Researcher: The binder covers two helices and a proline-rich loop on a death domain-containing protein from Oscillatoriaceae. It is a nanobody, numbered sequentially rather than by an antibody scheme.

The target: MAVPQTEEIIRKFISILNQESKKPDSQIFPESAWQKLEDLKKNLEQTNDEPKNIYLIITKWCKENQYTTITSALRSVRQDPIKDDEDPPPPDPRDQPITNISLRTAIEDAQENRQQLIINNE

The starting binder: EVQLVESGGGVVQPGGSLRLSCAASGFTISDRVMAWYRQAAGIERELIASINLQGSTYYVDSVKGRFTISRDNSENTMYLQMNSLRAEDTGLYYCARLNVIDYKPRYWGQGTLVTVSS

Predicted structure:
């Protein structure tokens, strides 16, 4: 059986988060979503590593804040690999288990990318 | 503040061994993807080994079977055990913390020099 749908959606969320963290004008993540990622991190801290629970926390966060652009992107777009012409990459994120810590780390890295982007454009 | 401090470099004969250490502060090393890079004279830094949150490792072909990346979570320290060293292994060795979503190194140590001389 292929990768469960819940895990695939979680990995799509990470992929979209990565793409959007590098854009000065993120279109899928509205500006308020970047601020509300702190709430998402807090909710993730309080759950176990069951992918179903992580999935529910992500989708509840999107629904409660009416982030329809995010939920639409999760349903419709296949993940496209983005590869720079650089050193061989580290292991693919798919090779890393979906856990509470790995998700929160990805969010922190995205927040860090965006903060650096804002500093460079001010 | 994120800091990485490498140590353990030195001069060694071909076929010898060295163990490099990377002491991390400002974060928990087991929560991040960590890597070793090396830089030979006239060449850009190259990834040679990495370790993810679950302990899965990656090695470039030129070091497979000779180098072993590991970590000690209680000391918040990553290691690179280098065996069967060759002259081509000479260079500056850096530990790095990788951004998990774009796989680019974001934080570096100062580097530790390894010289393999015959």
């Amino acid at each position: 059986m292929a990768v469960p749908q819940t895990e695939e959606i979680i990995r799509k969320f990470i992929s979209i988060l990565n793409q959007e963290s590098k854009k000065p004008d993120s279109q899928i993540f509205p500006e308020s979503a970047w601020q509300k990622l702190e709430d998402l991190k807090k909710n993730l801290e309080q759950t176990n590593d069951e992918p179903k629970n992580i999935y529910l926390i992500i989708t509840k966060w999107c629904k409660e804040n009416q982030y329809t652009t995010i939920t639409s992107a999760l349903r419709s777009v296949r993940q496209d690999p983005i590869k720079d012409d650089e050193d061989p990459p580290p292991p693919d994120p798919r090779d890393q288990p979906i856990t509470n810590i790995s998700l929160r780390t990805a969010i922190e890295d995205a927040q860090e990318n965006r903060q650096q982007l804002i500093i460079n454009n001010e | 503040e994120v800091q990485l401090v490498e140590s353990g470099g030195g001069v060694v004969q071909p076929g010898g061994s060295l163990r490099l250490s990377c002491a991390a502060s400002g974060f928990t090393i087991s929560d991040r993807v960590m890597a070793w890079y090396r830089q030979a004279a006239g060449i850009e830094r190259e990834l040679i080994a990495s370790i993810n949150l679950q302990g899965s490792t990656y090695y470039v072909d030129s070091v497979k079977g000779r180098f072993t990346i590991s970590r000690d979570n209680s000391e918040n320290t990553m290691y690179l055990q280098m065996n069967s060293l060759r002259a081509e292994d000479t260079g500056l060795y850096y530990c790095a913390r990788l951004n998990v979503i774009d796989y680019k190194p974001r934080y570096w140590g100062q580097g530790t020099l390894v010289t393999v001389s015959s």

Modeller: Every structure and binding effect here is computed, not measured. Each variant is compared with the parent sequence, the best design so far.

Researcher: In the binder's CDR3 loop, Asp102 touches target Lys22 and Arg106 hydrogen-bonds to target Asn113. Does Asp102→Thr/Arg106→Lys weaken the interaction?

Modeller: Yes, predicted binding weakens. No reliable pose emerges, so contacts cannot explain why.

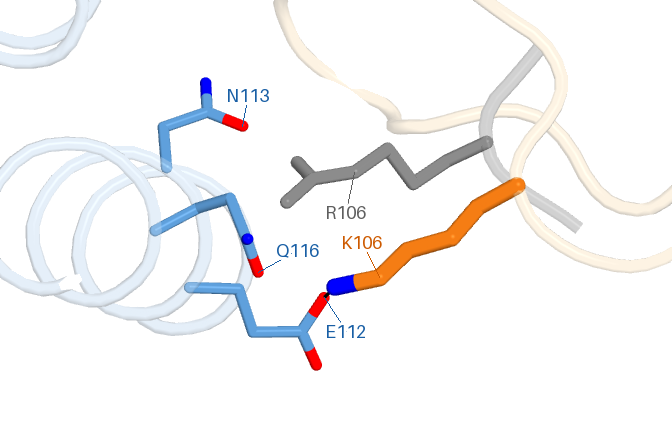
Arg106→Lys near target Glu112 and Asn113, with the old side chain gray, the new orange and target residues blue. Only one of the repeated predictions is pictured each time, with dashes for its possible hydrogen bonds; the discussion ignores those that don't recur across predictions.

Researcher: Binder Asn52 touches target Gln96, while Val100 rests against target Thr105 and Ala106. Is binding stronger or weaker with Asn52→Ser/Val100→Gly?

Modeller: Neither; it is predicted to be about equal. Packing dwindles, but glycine keeps the backbone hydrogen bond to target Asp109, which may help explain the tolerance.

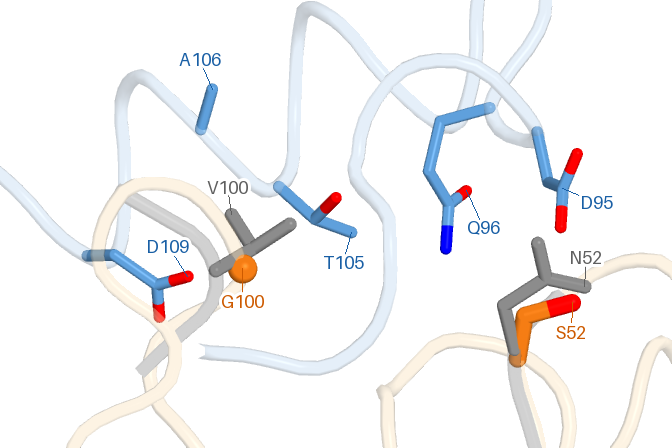
Asn52→Ser/Val100→Gly near target Gln96, Thr105 and Asp109.

Researcher: Binder Tyr58 touches target Pro91, and Tyr107 packs against and hydrogen-bonds to target Glu112. How does Tyr58→Phe/Tyr107→Val change binding?

Modeller: It erodes predicted binding. Phenylalanine contacts target Pro91 and Pro93, but valine finds no lasting partner, making the lost Glu112 contact the likelier cost.

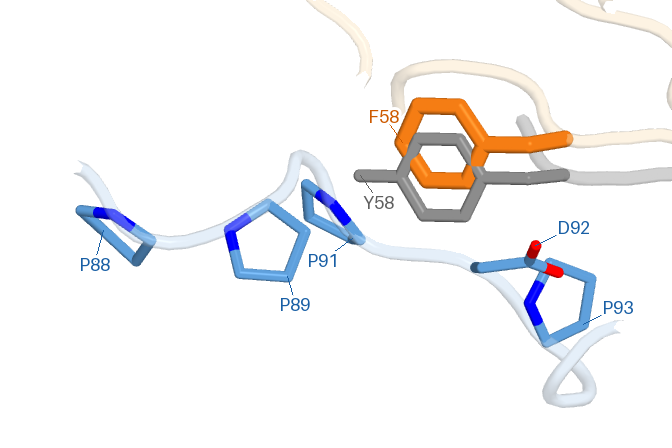
Tyr58→Phe near target Pro91 and Pro93.

Researcher: Binder Ser50 grazes target Pro91, and Arg106 bonds to target Asn113. Does the Ser50→Leu/Arg106→Lys variant bind more tightly?

Modeller: No, modelled binding is essentially unchanged. In a shifted pose, leucine meets target Arg94, while lysine keeps Asn113 and forms a salt bridge with Glu112. Packing lost elsewhere may offset these gains.

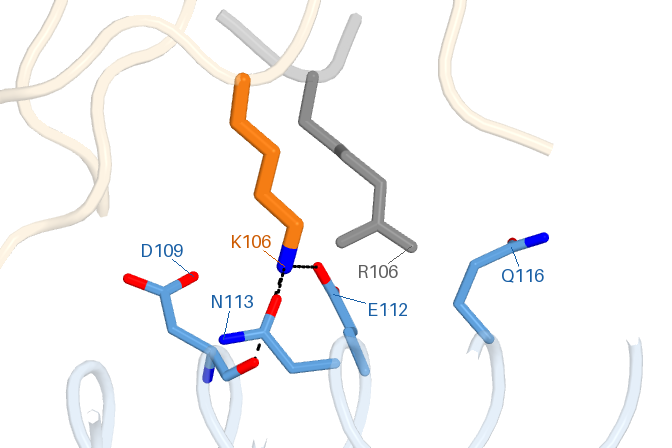
Arg106→Lys near target Asp109, Glu112 and Asn113.

Researcher: Binder Arg97 forms a salt bridge with target Glu112, beside Arg106's bond to target Asn113. Does Arg97→Asp/Arg106→Phe weaken the interaction?

Modeller: Yes, greatly, in the prediction, and the pose is uncertain. Removing two positive charges and adding a negative one probably suits this acidic helix poorly.

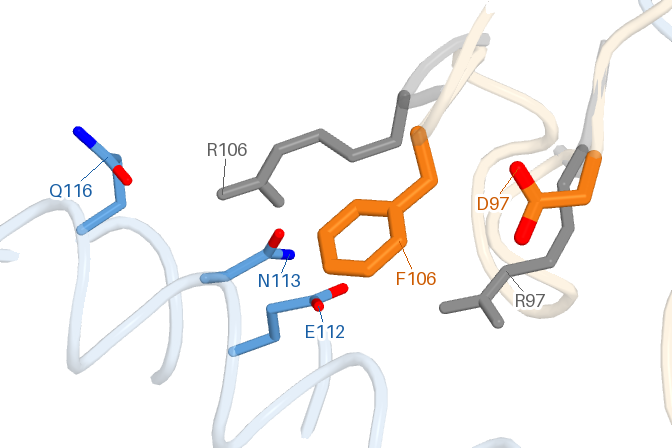
Arg97→Asp/Arg106→Phe laid onto the parent sequence's pose, near target Glu112 and Asn113.

Researcher: Binder Asp31 touches target Ile101 and bonds through its backbone to target Thr105. Binder Val100 contacts target Thr105, Ala106 and Asp109. Stronger or weaker with Asp31→Glu/Val100→Ile?

Modeller: Stronger, by prediction, and this becomes the parent sequence. Glutamate keeps the same contacts, while isoleucine adds packing against target Gln96 and Asp109. Its extra carbon may improve the fit, though neither change is isolated.

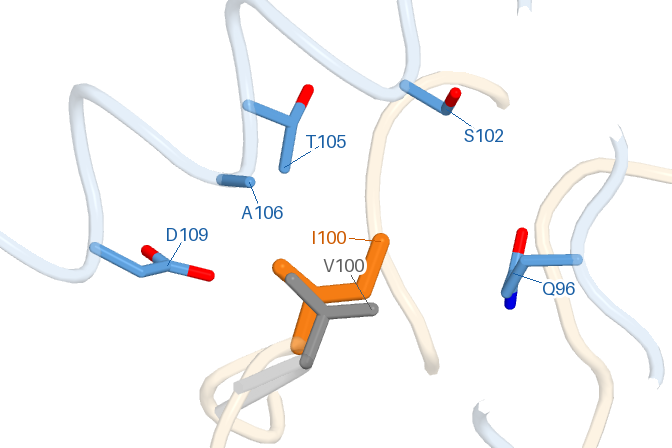
Val100→Ile near target Gln96, Thr105, Ala106 and Asp109.

Researcher: Binder Tyr58 now lacks a steady contact, while Ile100 spans target Gln96, Thr105, Ala106 and Asp109. What does Tyr58→Asn/Ile100→Val do?

Modeller: It sharply erodes computed binding. Asparagine only brushes target Pro91, valine loses packing against Asp109, and binder Ile101 loses its backbone bond to target Asn18. A looser CDR3 may contribute.

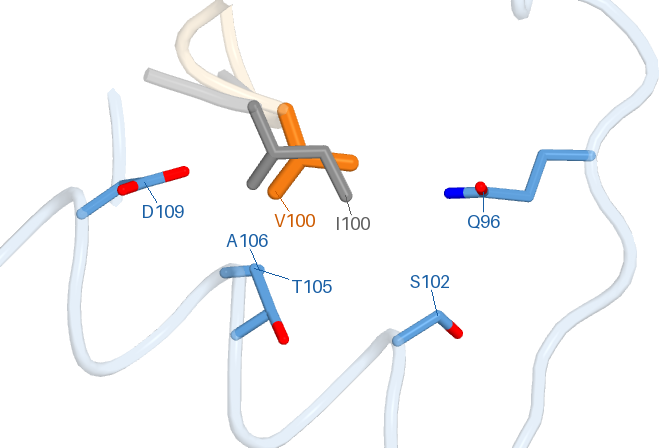
Ile100→Val near target Gln96, Ala106 and Asp109.

Researcher: In CDR2, Asn52 touches target Gln96, and Leu53 touches target Ile101 and Ser102. Does Asn52→Tyr/Leu53→Thr tighten binding?

Modeller: No, predicted binding is far weaker. Tyrosine reaches target Pro91 and threonine bonds to Gln96, but the pose moves and backbone bonds from the binder to target Thr105 and Asn18 disappear, perhaps outweighing those gains.

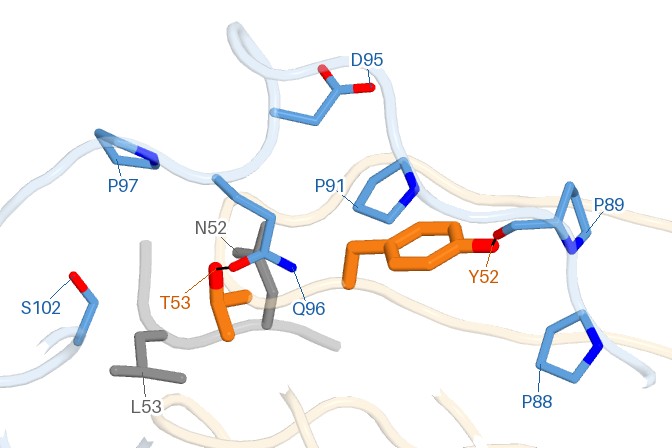
Asn52→Tyr/Leu53→Thr near target Pro91, Gln96 and Ser102.

Researcher: Binder Ser50 has no stable partner, and Asn99 hydrogen-bonds to target Asn113 and the Asp109 backbone. Does Ser50→Tyr/Asn99→Tyr weaken the interaction?

Modeller: Yes, the modelled interaction weakens. Tyr50 bonds to target Arg94's backbone and Tyr99 to target Glu112, yet binder Ile100, Arg106 and Tyr107 each lose a helix contact. The ring at 99 may crowd its neighbours.

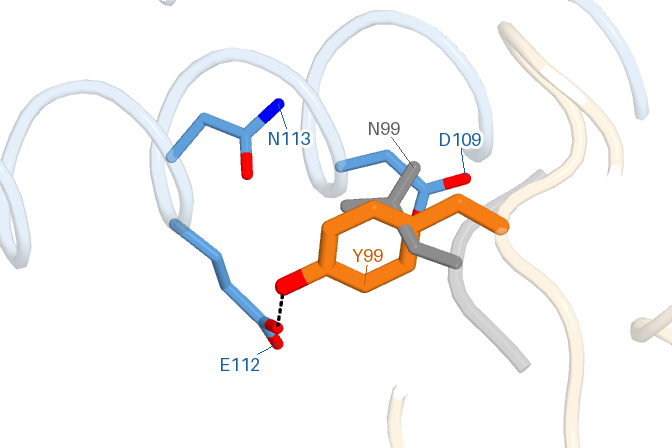
Asn99→Tyr near target Asp109, Glu112 and Asn113.

Researcher: Binder Gln54 rests on target Pro97, while Ser50 remains unengaged. Stronger or weaker with Ser50→Asn/Gln54→Tyr?

Modeller: Weaker, as computed. Asparagine finds no steady partner, while tyrosine bonds to target Ser102 and the Pro97 backbone. The binder shifts and its CDR3 loses contacts with target Gln96 and Asn18, possibly the greater cost.

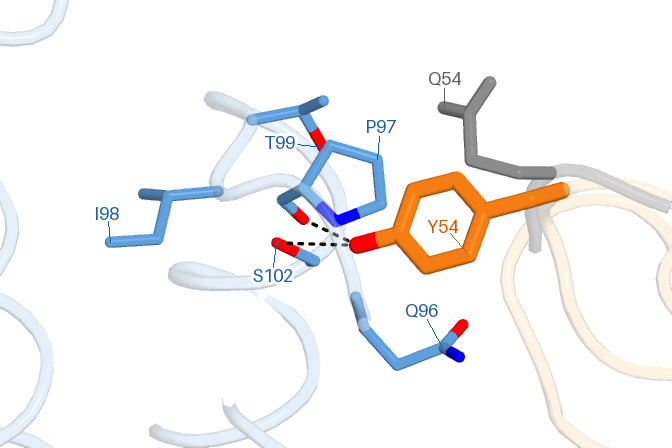
Gln54→Tyr near target Gln96, Pro97 and Ser102.

Researcher: Binder Arg32 touches target Thr105 and forms salt bridges with Glu108 and Asp109; binder Arg106 bonds to target Asn113. How does Arg32→Tyr/Arg106→Lys affect binding?

Modeller: It severely erodes predicted binding, leaving no dependable pose. Since lysine at 106 is tolerated in one earlier pairing, losing Arg32's charge is the likelier cause.

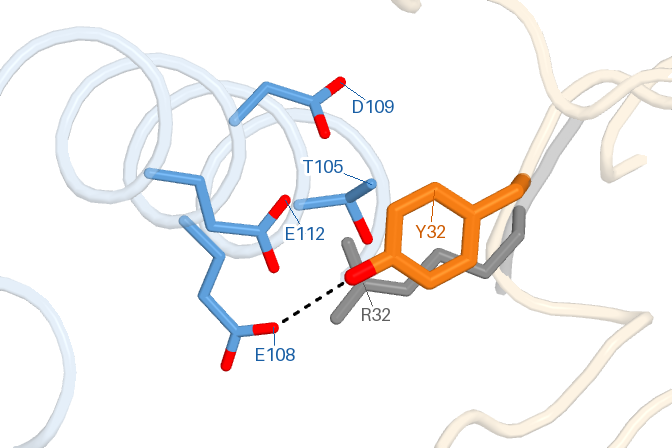
Arg32→Tyr near target Thr105, Glu108 and Asp109.

Researcher: Binder Asn52 contacts target Gln96, and Arg97 now only skims target Glu112. Does the Asn52→Arg/Arg97→Tyr variant bind more tightly?

Modeller: No, it is expected to bind far more weakly. Without a trustworthy pose, the cause stays unresolved.

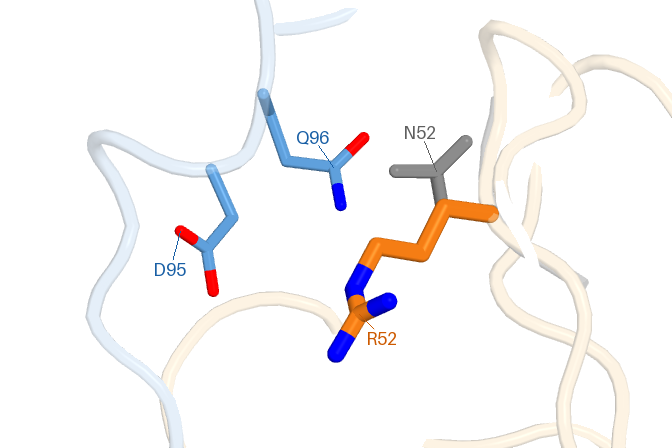
Asn52→Arg near target Asp95 and Gln96.

Researcher: Binder Glu31 contacts target Ile101 and Thr105, while Ile100 lies between target Gln96 and the acidic helix. Does Glu31→Met/Ile100→Ala weaken the interaction?

Modeller: Yes, the predicted loss is large. Methionine lacks the backbone bond to target Thr105, and alanine packs against Thr105 alone. Two CDR3 hydrogen bonds also vanish, so several losses may add up.

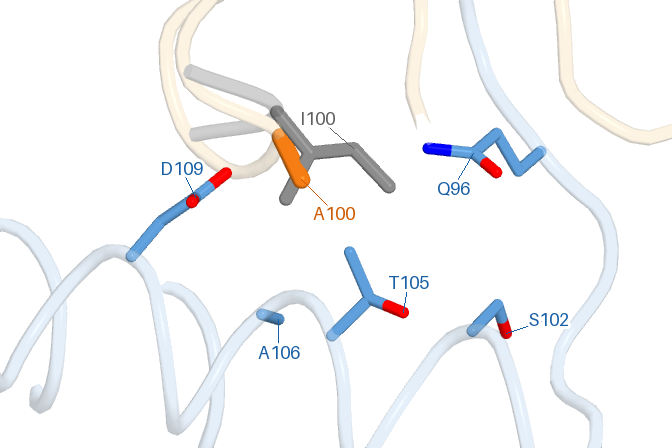
Ile100→Ala near target Gln96, Thr105 and Ala106.

Researcher: Binder Asn99 and Ile100 both pack against and bond to target Asp109. Stronger or weaker with Asn99→Asp/Ile100→Val?

Modeller: Much weaker, in the model. Aspartate still bonds to target Asn113 but puts a negative charge beside Asp109, and valine packs less widely. Repulsion and poorer fit could both matter.

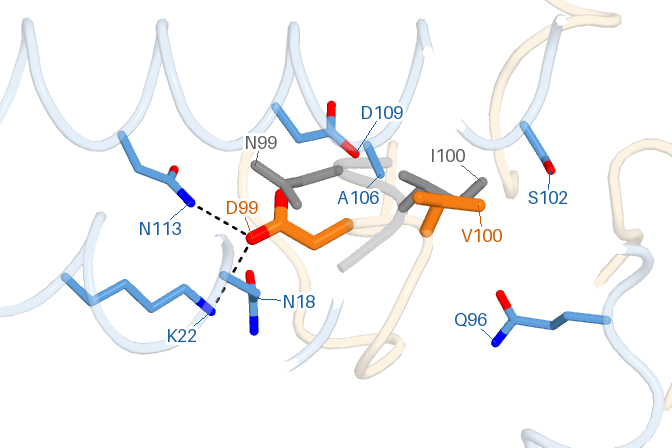
Asn99→Asp/Ile100→Val near target Gln96, Asp109 and Asn113.

Researcher: Binder Ser50 makes no lasting contact, and Arg97 just reaches target Glu112. What does Ser50→Arg/Arg97→Tyr do to binding?

Modeller: It erodes predicted binding heavily. Neither new side chain engages firmly. Binder Ile101 loses its bond to target Asn18, and Tyr107 its packing against target Glu112, suggesting an indirect disturbance of CDR3.

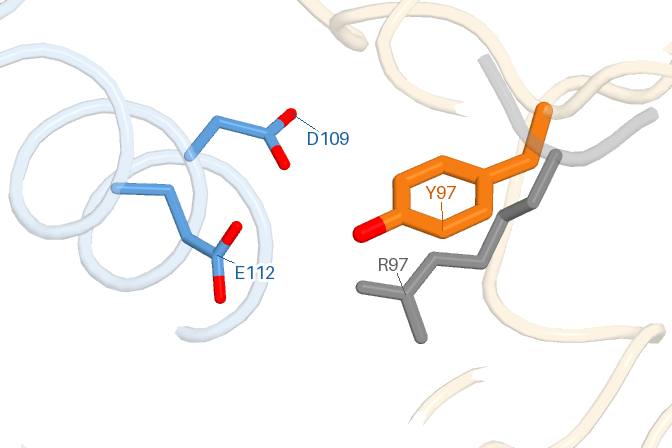
Arg97→Tyr near target Asp109 and Glu112.

Researcher: Binder Gln54 touches target Pro97, and Ile100 touches target Gln96, Thr105, Ala106 and Asp109. Does Gln54→Val/Ile100→His tighten binding?

Modeller: No, computed binding is about the same, and the parent sequence stays. Valine keeps target Pro97, while histidine packs against Thr105 and Ala106. Its new hydrogen bond to Thr105 may compensate for contacts lost elsewhere.

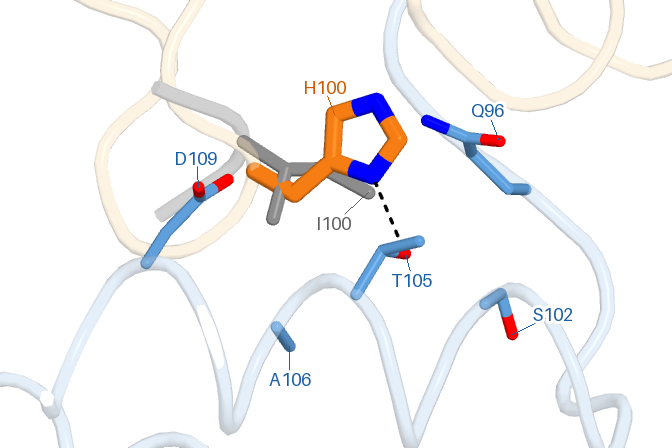
Ile100→His near target Thr105, Ala106 and Asp109.

Researcher: Binder Val33 scarcely reaches target Gln96, and binder Ile101 nestles among target Asn18, Ala106, Asp109 and Ala110. Does Val33→Ile/Ile101→Leu weaken the interaction?

Modeller: No, the predicted interaction tightens, and both changes carry forward. Ile33 packs against target Gln96, Leu101 keeps all four neighbours without the backbone bond to target Asn18, and binder Asp102 gains a salt bridge with target Lys22. Closer fit is plausible, but the credit belongs to the pair.

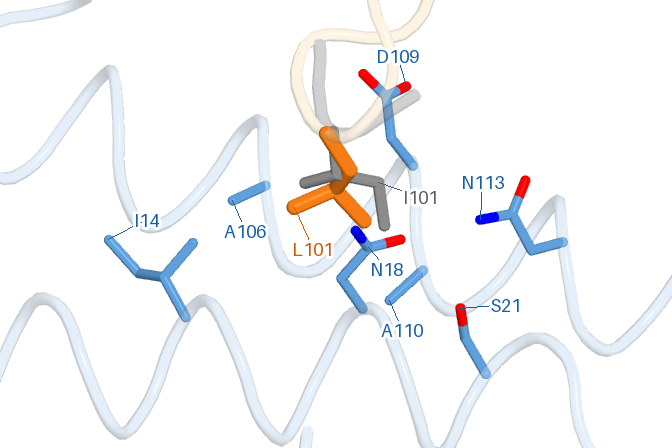
Ile101→Leu near target Asn18, Ala106 and Ala110.

Researcher: Binder Leu53 now packs against target Gln96 and Ser102, its backbone bonding to Gln96. Binder Arg106 bonds to target Asn113 but lies near the target's positive Lys22. Stronger or weaker with Leu53→Asn/Arg106→Leu?

Modeller: Far weaker, by prediction. Asparagine hardly touches the target, and leucine trades the hydrogen bond for packing against target Asp109 and Glu112. Binder Asn52 and Tyr103 lose loop contacts too, suggesting a wider loosening.

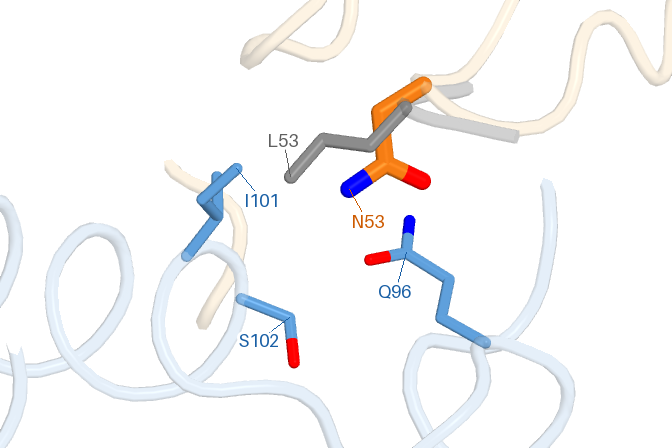
Leu53→Asn near target Gln96, Ile101 and Ser102.

Researcher: Which design is best overall?

Modeller: The one carrying Asp31→Glu/Val33→Ile/Val100→Ile/Ile101→Leu. It has a confidently modelled interface and is predicted to bind far better than the start.

Its sequence: EVQLVESGGGVVQPGGSLRLSCAASGFTISERIMAWYRQAAGIERELIASINLQGSTYYVDSVKGRFTISRDNSENTMYLQMNSLRAEDTGLYYCARLNILDYKPRYWGQGTLVTVSS

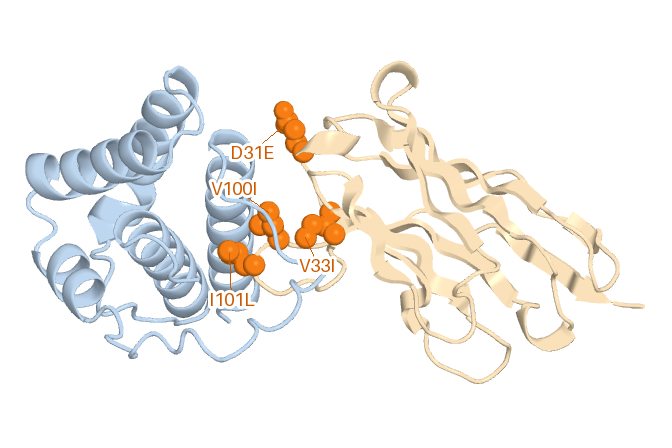
The final complex, with the target pale blue, the binder pale orange and side chains that differ from the start as orange spheres.

Researcher: What does this target want from a binder?

Modeller: The predictions favor modest refinements of shape around a preserved polar network, though paired changes leave individual contributions uncertain. They favor aliphatic side chains at the centre: binder Ile33 against target Gln96, Ile100 between the target's loop and helix, and Leu101 between target Asn18 and Ala110. Histidine at 100 is tolerated in one pairing.

Facing target Glu108, Asp109 and Glu112, they favor positive binder Arg32 and Arg97, with hydrogen bonding from binder Tyr107 to Glu112 and from binder Asn99 and Arg106 to target Asn113. Along the target's loop, they favor keeping the binder's small polar Asn52 and hydrophobic Leu53.

They argue against adding negative charge at binder 97 or 99, stripping away the arginines, or introducing tyrosines into CDR2, where variants gain local contacts but lose established ones elsewhere.